The target is formamidopyrimidine-DNA glycosylase (MutM) from Thermomicrobium roseum, a repair enzyme that removes oxidized bases from DNA.

Target sequence: PELPEVETIRRTLAPVLIGALVIGALRGEHPEDILLDPWPVFARRVRRHRIVALERRGKYLAARFEDGDRLVIHLGMTGELRLSHPATAPGKHCHLALVLRSLRPLPPSLVDQRQRFLLRYLDIRRFGRIALLDQAGWETFTARLGPEPLDPTLDPRALWSRLRERRTAIKAALLDQALLAGIGNIYADEALFQARLHPARRCQTLSLDEVERLLVALRTVLSAAIENAGTTIRDYRDGQGRAGSFQSRLQVYGKPAGTPCPRCGTGLARIRIAGRSSVFCPRCQPLH

The binder is a 121-residue nanobody, which starts as: EVQLVESGGGLVQPGGSLRLSCAASGFTFSDYIMGWFRQAPGQEREFVATITVSGQSTVYSDSAEGRFTISRDNAKNTVYLQMNSLKPEDTGVYFCARGEWKYQEHGMDVWGQGTQVTVSS

Backbone model:
């Protein structure tokens, strides 16, 4: 999950989670791979917390509690948050669940007669992480993240100045969460295609005009992805268990080499950058 | 001070094996996802392998899958990379990295100095 998927999860969980009280936690298969804290510490500390906001910073989801503490969640590669009725059996790869009580009526398919429901965390590969942070811990953590690409106050000149100091490929820089928060493999490829920039283009060679074009492309692609509830290739689901629909709008990501470019018909190329597959059109995205 | 120190690199013939080690200090090793990366001359640093805090789940790059094995010993604060069936294209500096607790894809926040692996006949 990248920024659009996490934002979609935030938006679809917020109506259910905001106002709910955490009354307990259920241990699943392997919480030790997910939780920063040992299970007994986590289970004790999370209780009696009321969720007052559901926030996102980059790829991180944060449930902010009344006392200012946050439950911070990174979904890794295969993490999923799922709302379920307390009677529903856990799915395979469920590593923990929060037991929540709703302040307001929810559908009987979701809550029991005591207004209780579960927020389950599932993760096939177990590379997601979950932590309880106080406000100071949250501030320290988020200080290391770059600006939000969708923040309208993000100055293209400031981004350009930072890129001029880098000798790496632009795609590698886009994946660096310290440069811009929330961009991963899918939306880096899509934005570079839209901006007509080769993924191996060296950061220091980009002109201000090219950086402005890239930022516009990023915002366009990310906003469209959010409007289409994110991209599902295999596993991503929103907070209501529904697949995203942006995969039908992907122009280059995941396409086999030789696939006709949707803009010009040239066969798409595939290379590796920073160990990641990158798909691009060699005609639309020239290196020089 | 947080440190990662790699060892076990060297010169090996194609088809040979090496076992890299990375000794960690200055932090609670068992709390962190760990990874191995490599950098060939003139190339970007590239992903090789990652391993969960328990050691029970791993992810490999396409080029490493089937030939390399990442493992960890939390009692010894050490992560390993067993490299078999080495090829000249595996030549490079191999870096141990600590995953930021928050994500693992590009969120390595501490790097070792690296150990040289040279595969040549």
């Amino acid at each position: 999950p990248e920024l659009p998927e996490v934002e979609t999860i935030r938006r679809t969980l917020a109506p259910v989670l905001i106002g709910a009280l955490v009354i307990g936690a259920l241990r699943g298969e392997h919480p030790e791979d997910i939780l920063l804290d040992p299970w007994p510490v986590f289970a004790r500390r999370v209780r009696r917390h009321r969720i007052v906001a559901l926030e996102r910073r980059g790829k991180y989801l944060a449930a902010r509690f009344e006392d200012g503490d946050r439950l911070v969640i990174h979904l890794g590669m295969t993490g999923e948050l799922r709302l379920s009725h307390p009677a529903t059996a856990p799915g395979k790869h469920c590593h923990l669940a929060l037991v929540l009580r709703s302040l307001r009526p929810l559908p009987p398919s979701l809550v029991d007669q005591r207004q209780r429901f579960l927020l389950r965390y599932l993760d096939i590969r177990r590379f997601g992480r979950i932590a309880l942070l106080d406000q100071a811990g949250w501030e320290t953590f988020t200080a290391r993240l770059g600006p939000e690409p969708l923040d309208p106050t993000l100055d293209p000149r400031a981004l350009w100045s930072r890129l001029r100091e880098r000798r790496t490929a632009i795609k590698a820089a886009l994946l660096d969460q310290a440069l811009l928060a929330g961009i991963g493999n899918i939306y880096a490829d899509e934005a570079l295609f839209q901006a007509r920039l080769h993924p191996a283009r060296r950061c220091q060679t980009l002109s201000l005009d090219e950086v402005e074009r890239l930022l516009v492309a990023l915002r366009t692609v990310l906003s469209a992805a959010i409007e289409n509830a994110g991209t599902t290739i295999r596993d991503y689901r929103d907070g209501q268990g529904r697949a995203g629909s942006f995969q039908s709008r992907l122009q280059v990501y995941g396409k086999p080499a030789g696939t006709p470019c949707p803009r010009c018909g040239t066969g798409l190329a595939r290379i590796r950058i920073a160990g990641r597959s990158s798909v691009f059109c060699p005609r639309c995205q020239p290196l020089h | 001070e947080v440190q990662l120190v790699e060892s076990g690199g060297g010169l090996v013939q194609p088809g040979g094996s090496l076992r890299l080690s990375c000794a960690a200090s200055g932090f609670t090793f068992s709390d962190y996802i760990m990874g191995w990366f490599r950098q060939a001359p003139g190339q970007e640093r590239e992903f090789v392998a990652t391993i969960t805090v328990s050691g029970q789940s791993t992810v490999y790059s396409d080029s490493a899958e089937g030939r390399f094995t990442i493992s960890r010993d939390n009692a010894k604060n050490t992560v390993y990379l067993q490299m078999n069936s080495l090829k000249p294209e595996d030549t490079g500096v191999y870096f141990c990295a600590r995953g930021e607790w928050k994500y693992q894809e590009h969120g390595m926040d501490v790097w070792g100095q690296g150990t040289q692996v040279t595969v040549s006949s």

Both chains are numbered sequentially, not by an antibody scheme. The site on the target includes a loop bearing R125, R126 and F127, the acidic helix residue D33, and strands carrying Y60, H74 and R129. The nanobody's CDR loops cover this surface, while its framework reaches toward target T168, R202 and A274.

All structures here are computed, and each effect on binding is inferred from a prediction rather than measured. Every mutant is made from the best design so far, called the reference, and compared with it.

## T52M

Binder T52, in CDR2, rests against target R126 and F127. What happens when methionine takes its place?

Predicted binding is far weaker, and the starting design remains the reference. The mutant cannot be placed reliably on the target, so its contacts are unknown. Threonine is short, and the longer methionine may not fit so close to the target loop.

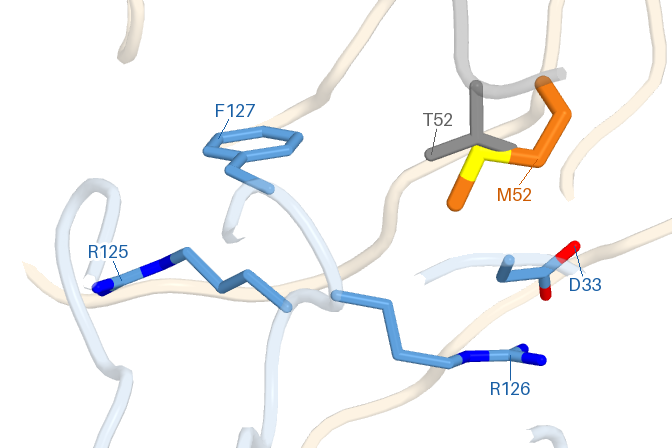
T52M, with the old side chain in gray, the new one in orange, and target D33, R125, R126 and F127 in blue. These views use one predicted model apiece and draw its polar contacts as dashes; the text follows the consensus of the predictions, so the two can differ.

## Q104Y

In CDR3, binder Q104 lies against target F127. How does a tyrosine fare here?

Predicted affinity rises, and Q104Y joins the reference. The tyrosine makes no consistent contact with the target in this model, although binder Q56 gains a hydrogen bond to target H30. The benefit may be indirect, since the contacts at position 104 do not explain it.

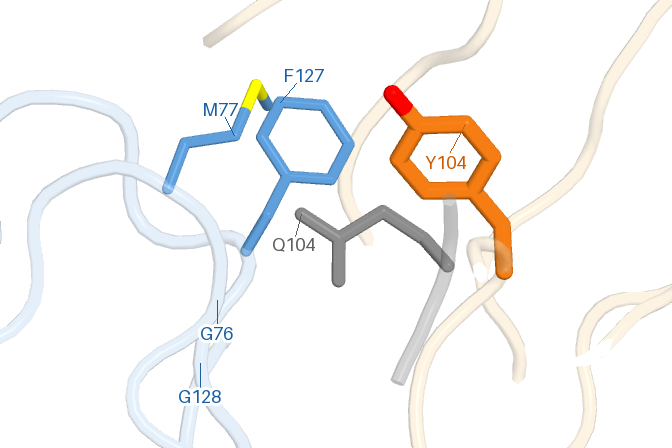
Q104Y, shown with target G76, M77, F127 and G128.

## Y103N

The neighboring binder residue, Y103, now touches target M77 and F127. What follows from exchanging its ring for asparagine's small amide?

Predicted binding is probably weaker, so Y103 stays. N103 contacts target H74 and hydrogen-bonds to it, while binder Y104 reaches target M77 and binder E105 forms a salt bridge with target R276. These gains may not make up for taking an aromatic ring off a hydrophobic patch.

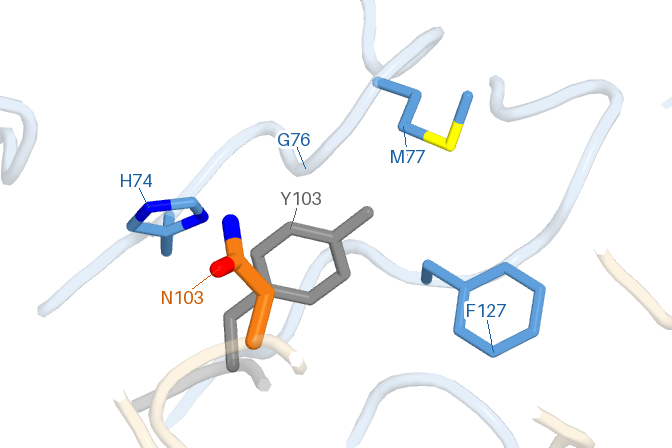
Y103N beside target H74, G76, M77 and F127.

## V53N

Binder V53, in CDR2, hydrogen-bonds through its backbone to target D33. Does changing its side chain to asparagine matter?

The substitution is predicted to impair binding severely and is not kept. No dependable model of the complex emerges. Asparagine could in principle make the same backbone bond, so valine's branched, nonpolar side chain may be what holds this part of the loop in place.

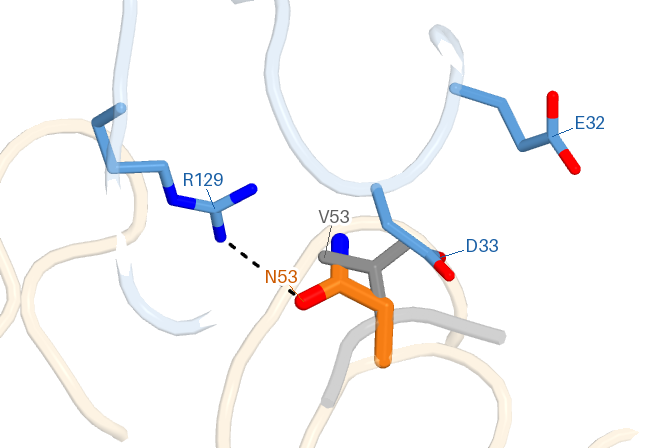
V53N near target E32, D33 and R129.

## V59F

Further along CDR2, binder V59 sits against target M77, R125 and F127. What does the larger phenylalanine do here?

Predicted affinity falls, leaving the reference unchanged. F59 still touches M77 and F127, but not R125. Elsewhere, binder I33 leaves target F127, binder E44 loses its salt bridge to target R202, and binder R38 comes near the like-charged target R272. Such scattered changes suggest that the ring shifts the whole nanobody.

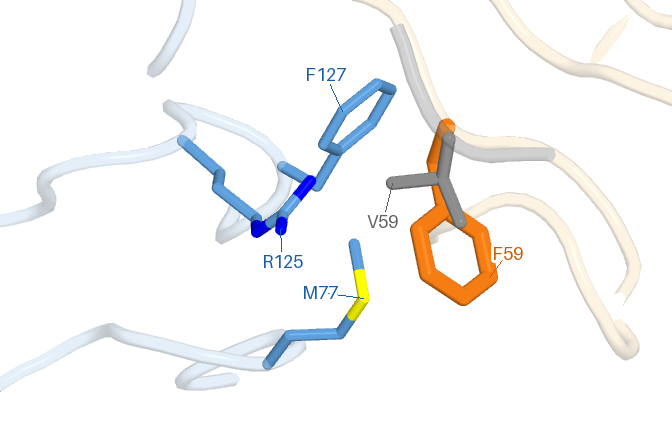
V59F with target M77, R125 and F127.

## V59I

What if the same binder valine, lying against target M77, R125 and F127, becomes isoleucine?

Predicted binding is stronger, and V59I is carried forward. I59 contacts M77 and F127, while binder Q56 loses its hydrogen bond to target H30. Phenylalanine has the same partners, so the difference probably lies in shape. Isoleucine keeps valine's branching and adds just one carbon, perhaps filling the space without crowding it.

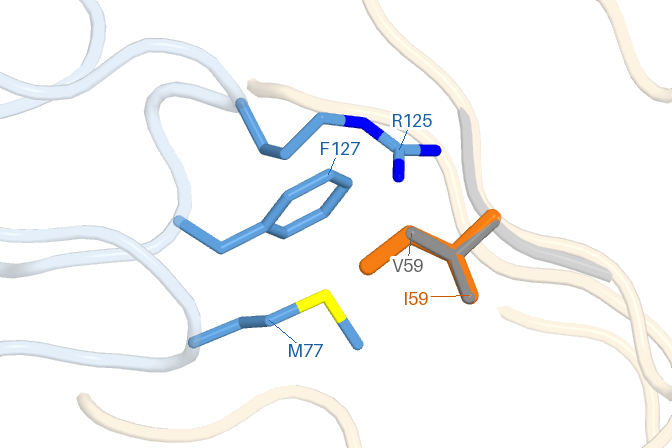
V59I with target M77, R125 and F127.

## K102F

Binder K102, in CDR3, lies along Y60 and H74 on the target's strands. How does phenylalanine compare?

This mutant has weaker predicted binding and is set aside. F102 spreads across target Y60, V72, H74, R129, A131 and F141, and its backbone hydrogen-bonds to Y60. However, binder I33 parts from target R129, binder T52 parts from target D33, and binder E44 loses its salt bridge. Accommodating the ring may cost more across the interface than it earns locally.

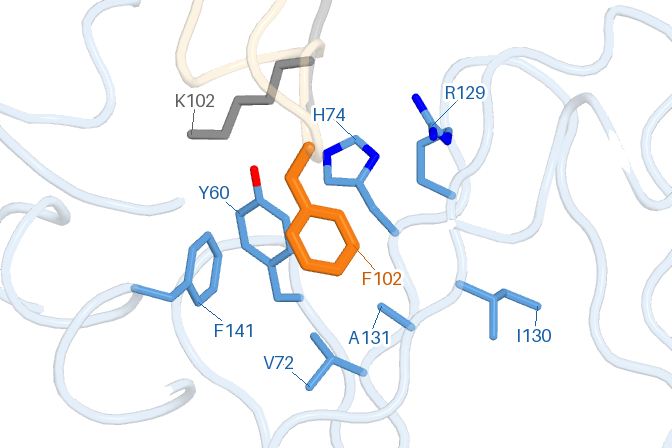
K102F, with the old binder laid onto the new pose, among target Y60, V72, H74, R129, A131 and F141.

## H106K

Later in CDR3, binder H106 meets target L175 and D176. What is the effect of a positively charged lysine?

Predicted affinity falls sharply, so the reference keeps H106. K106 touches both residues and hydrogen-bonds to the backbone of target A172, but forms no salt bridge with D176. Meanwhile, binder E100 loses its hold on target L36 and R129. The longer side chain may pull CDR3 out of position.

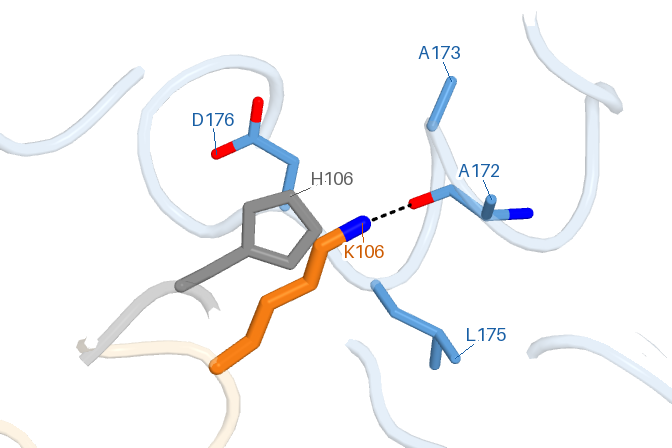
H106K near target A172, A173, L175 and D176.

## K102H

Binder K102 still contacts target Y60 and H74 in the reference. What does histidine bring to this position?

The substitution is predicted to improve binding and enters the reference. H102 touches only H74, while its binder neighbor W101 gains contact with target I130. Compared with lysine or phenylalanine, a compact, polar ring may leave the tryptophan more room to settle.

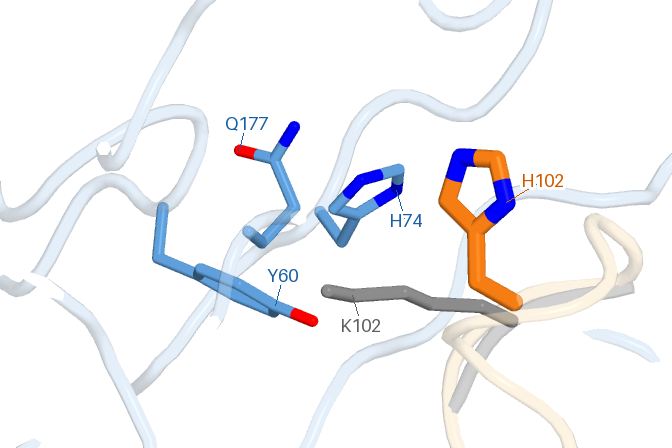
K102H alongside target Y60, H74 and Q177.

## I33M and Q56D

Binder I33, in CDR1, touches target F127 and R129, and binder Q56, in CDR2, hydrogen-bonds to target R126. What happens when they become methionine and aspartate, respectively?

Predicted binding is about the same, and neither substitution is kept. M33 retains both partners. D56 forms a salt bridge with R126 but also sits near the negative charge of target D33. Attraction and repulsion may cancel, though the effects of the two substitutions cannot be separated.

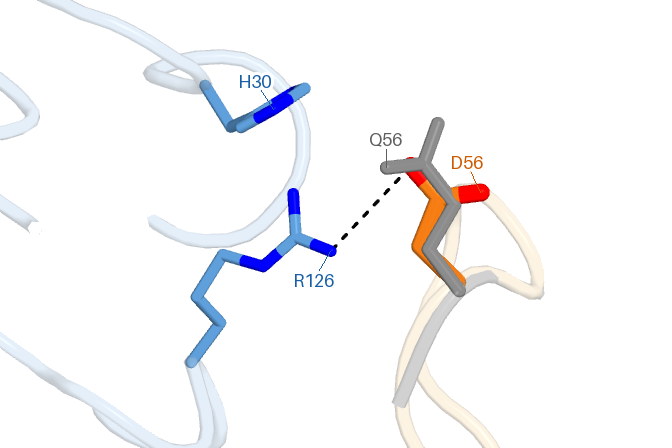
Q56D with target H30 and R126.

## V53H

In the current reference, binder V53 nestles against target D33. How does a histidine behave in this part of CDR2?

Predicted binding is much weaker, and valine stays. H53 keeps the D33 contact and hydrogen-bonds to target R129 and the backbone of target E32. Yet binder I33, T50 and T52 lose contact with target R129, F127 and D33, respectively. Together with V53N, this suggests that a compact, nonpolar side chain seats the loop better than a polar one.

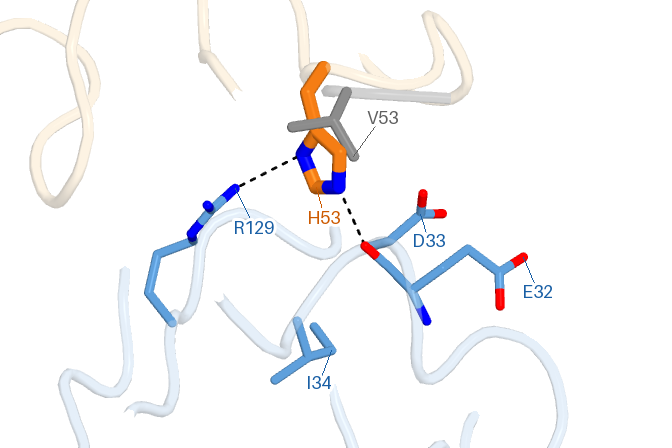
V53H among target E32, D33, I34 and R129.

## G99W

Binder G99, early in CDR3, only grazes target R129. What comes of replacing the smallest residue with the largest?

Predicted affinity falls, and glycine is retained. W99 is no more engaged with R129, while binder W101 loses contact with target H74 and I130. The added bulk, or the loss of glycine's flexibility, may distort the loop that positions W101.

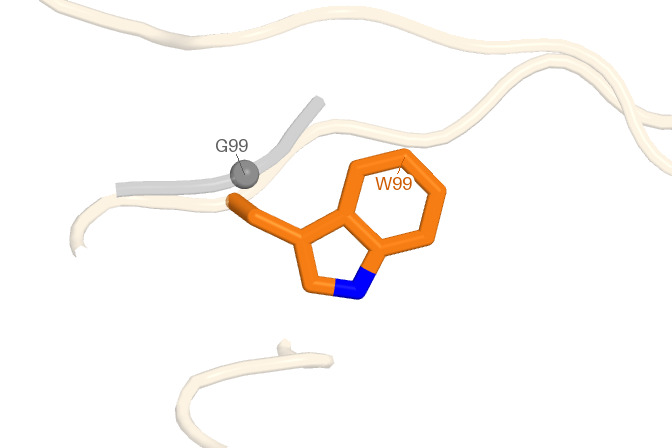
G99W, with no target residue close enough to be drawn.

## I33Y and I51S

Binder I33 rests on target F127 and R129, whereas binder I51, in CDR2, hardly reaches F127. How does a mutant with tyrosine at 33 and serine at 51 fare?

The pair is predicted to impair binding, so the reference stands. Y33 keeps both partners and adds a hydrogen bond to the F127 backbone, while S51 stays marginal. Binder T50 and T52 lose contact with target F127 and D33, respectively. Tyrosine may crowd CDR2, or serine may weaken its internal support, but neither substitution is tested alone.

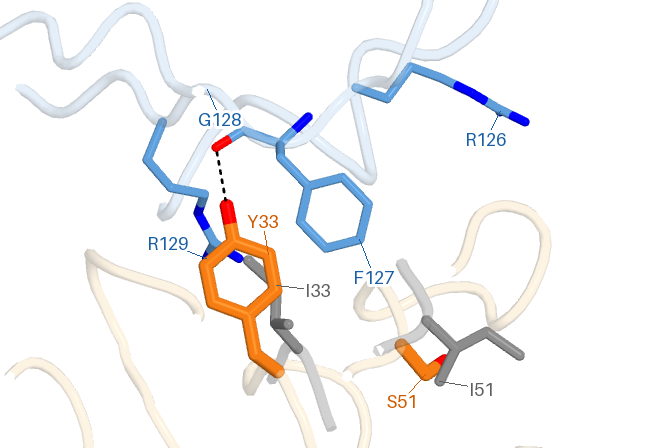
I33Y and I51S with target R126, F127, G128 and R129.

## Y104D

By now, binder Y104 in CDR3 leans on target R276. What does a negatively charged aspartate do beside this arginine?

Predicted affinity is essentially unchanged, and the reference keeps tyrosine. D104 maintains the contact and adds a salt bridge, while binder H106 loses a hydrogen bond to target D176. The charge pair may only repay the cost of shedding water and the contacts lost elsewhere.

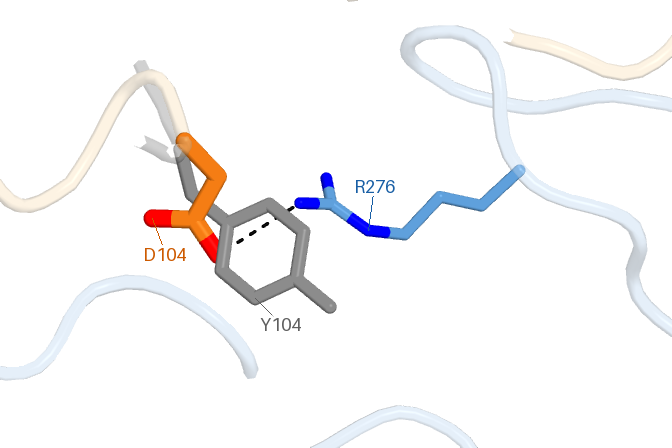
Y104D next to target R276.

## What the target favors

The best design overall combines Q104Y, V59I and K102H, and its predicted binding is far stronger than that of the starting design.

Its sequence is: EVQLVESGGGLVQPGGSLRLSCAASGFTFSDYIMGWFRQAPGQEREFVATITVSGQSTIYSDSAEGRFTISRDNAKNTVYLQMNSLKPEDTGVYFCARGEWHYYEHGMDVWGQGTQVTVSS

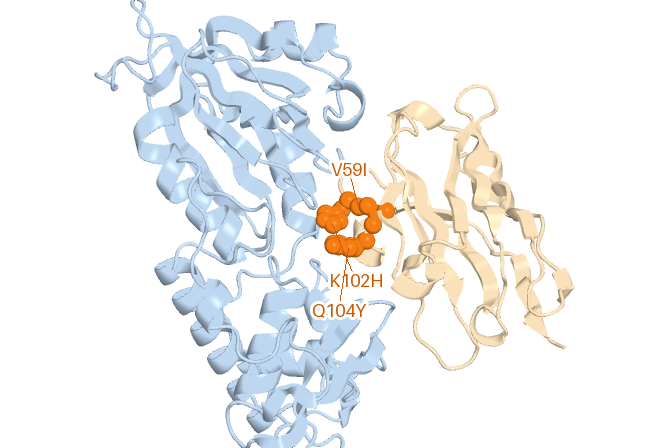
The whole final complex, with the target in pale blue, the binder in pale orange, and the side chains that differ from the start as orange spheres.

In this confidently modelled interface, binder I33, T50, T52, I59 and Y103 gather around target F127. Binder S54, Q56 and S57 hydrogen-bond to target D33, R126 and the R125 backbone, respectively. Binder W101 lies across the target's strands, touching Y60, V72, H74 and R129 through A131. Farther out, binder H106 hydrogen-bonds to target D176, and E44 in the binder's framework pairs with target R202.

The predictions favor compact, branched side chains in the binder's CDR2: threonine at 52, valine at 53 and isoleucine at 59. In CDR3 they favor glycine at 99, histidine at 102 and 106, and probably tyrosine at 103. At 104, tyrosine is preferred to glutamine, and aspartate serves about as well as tyrosine.

They disfavor a long side chain at 52, polar replacements at 53, phenylalanine at 59 or 102, tryptophan at 99 and lysine at 106. Against this target, a new hydrogen bond or a broader local contact is not enough to raise predicted affinity, and each substitution is best judged by how the rest of the interface responds.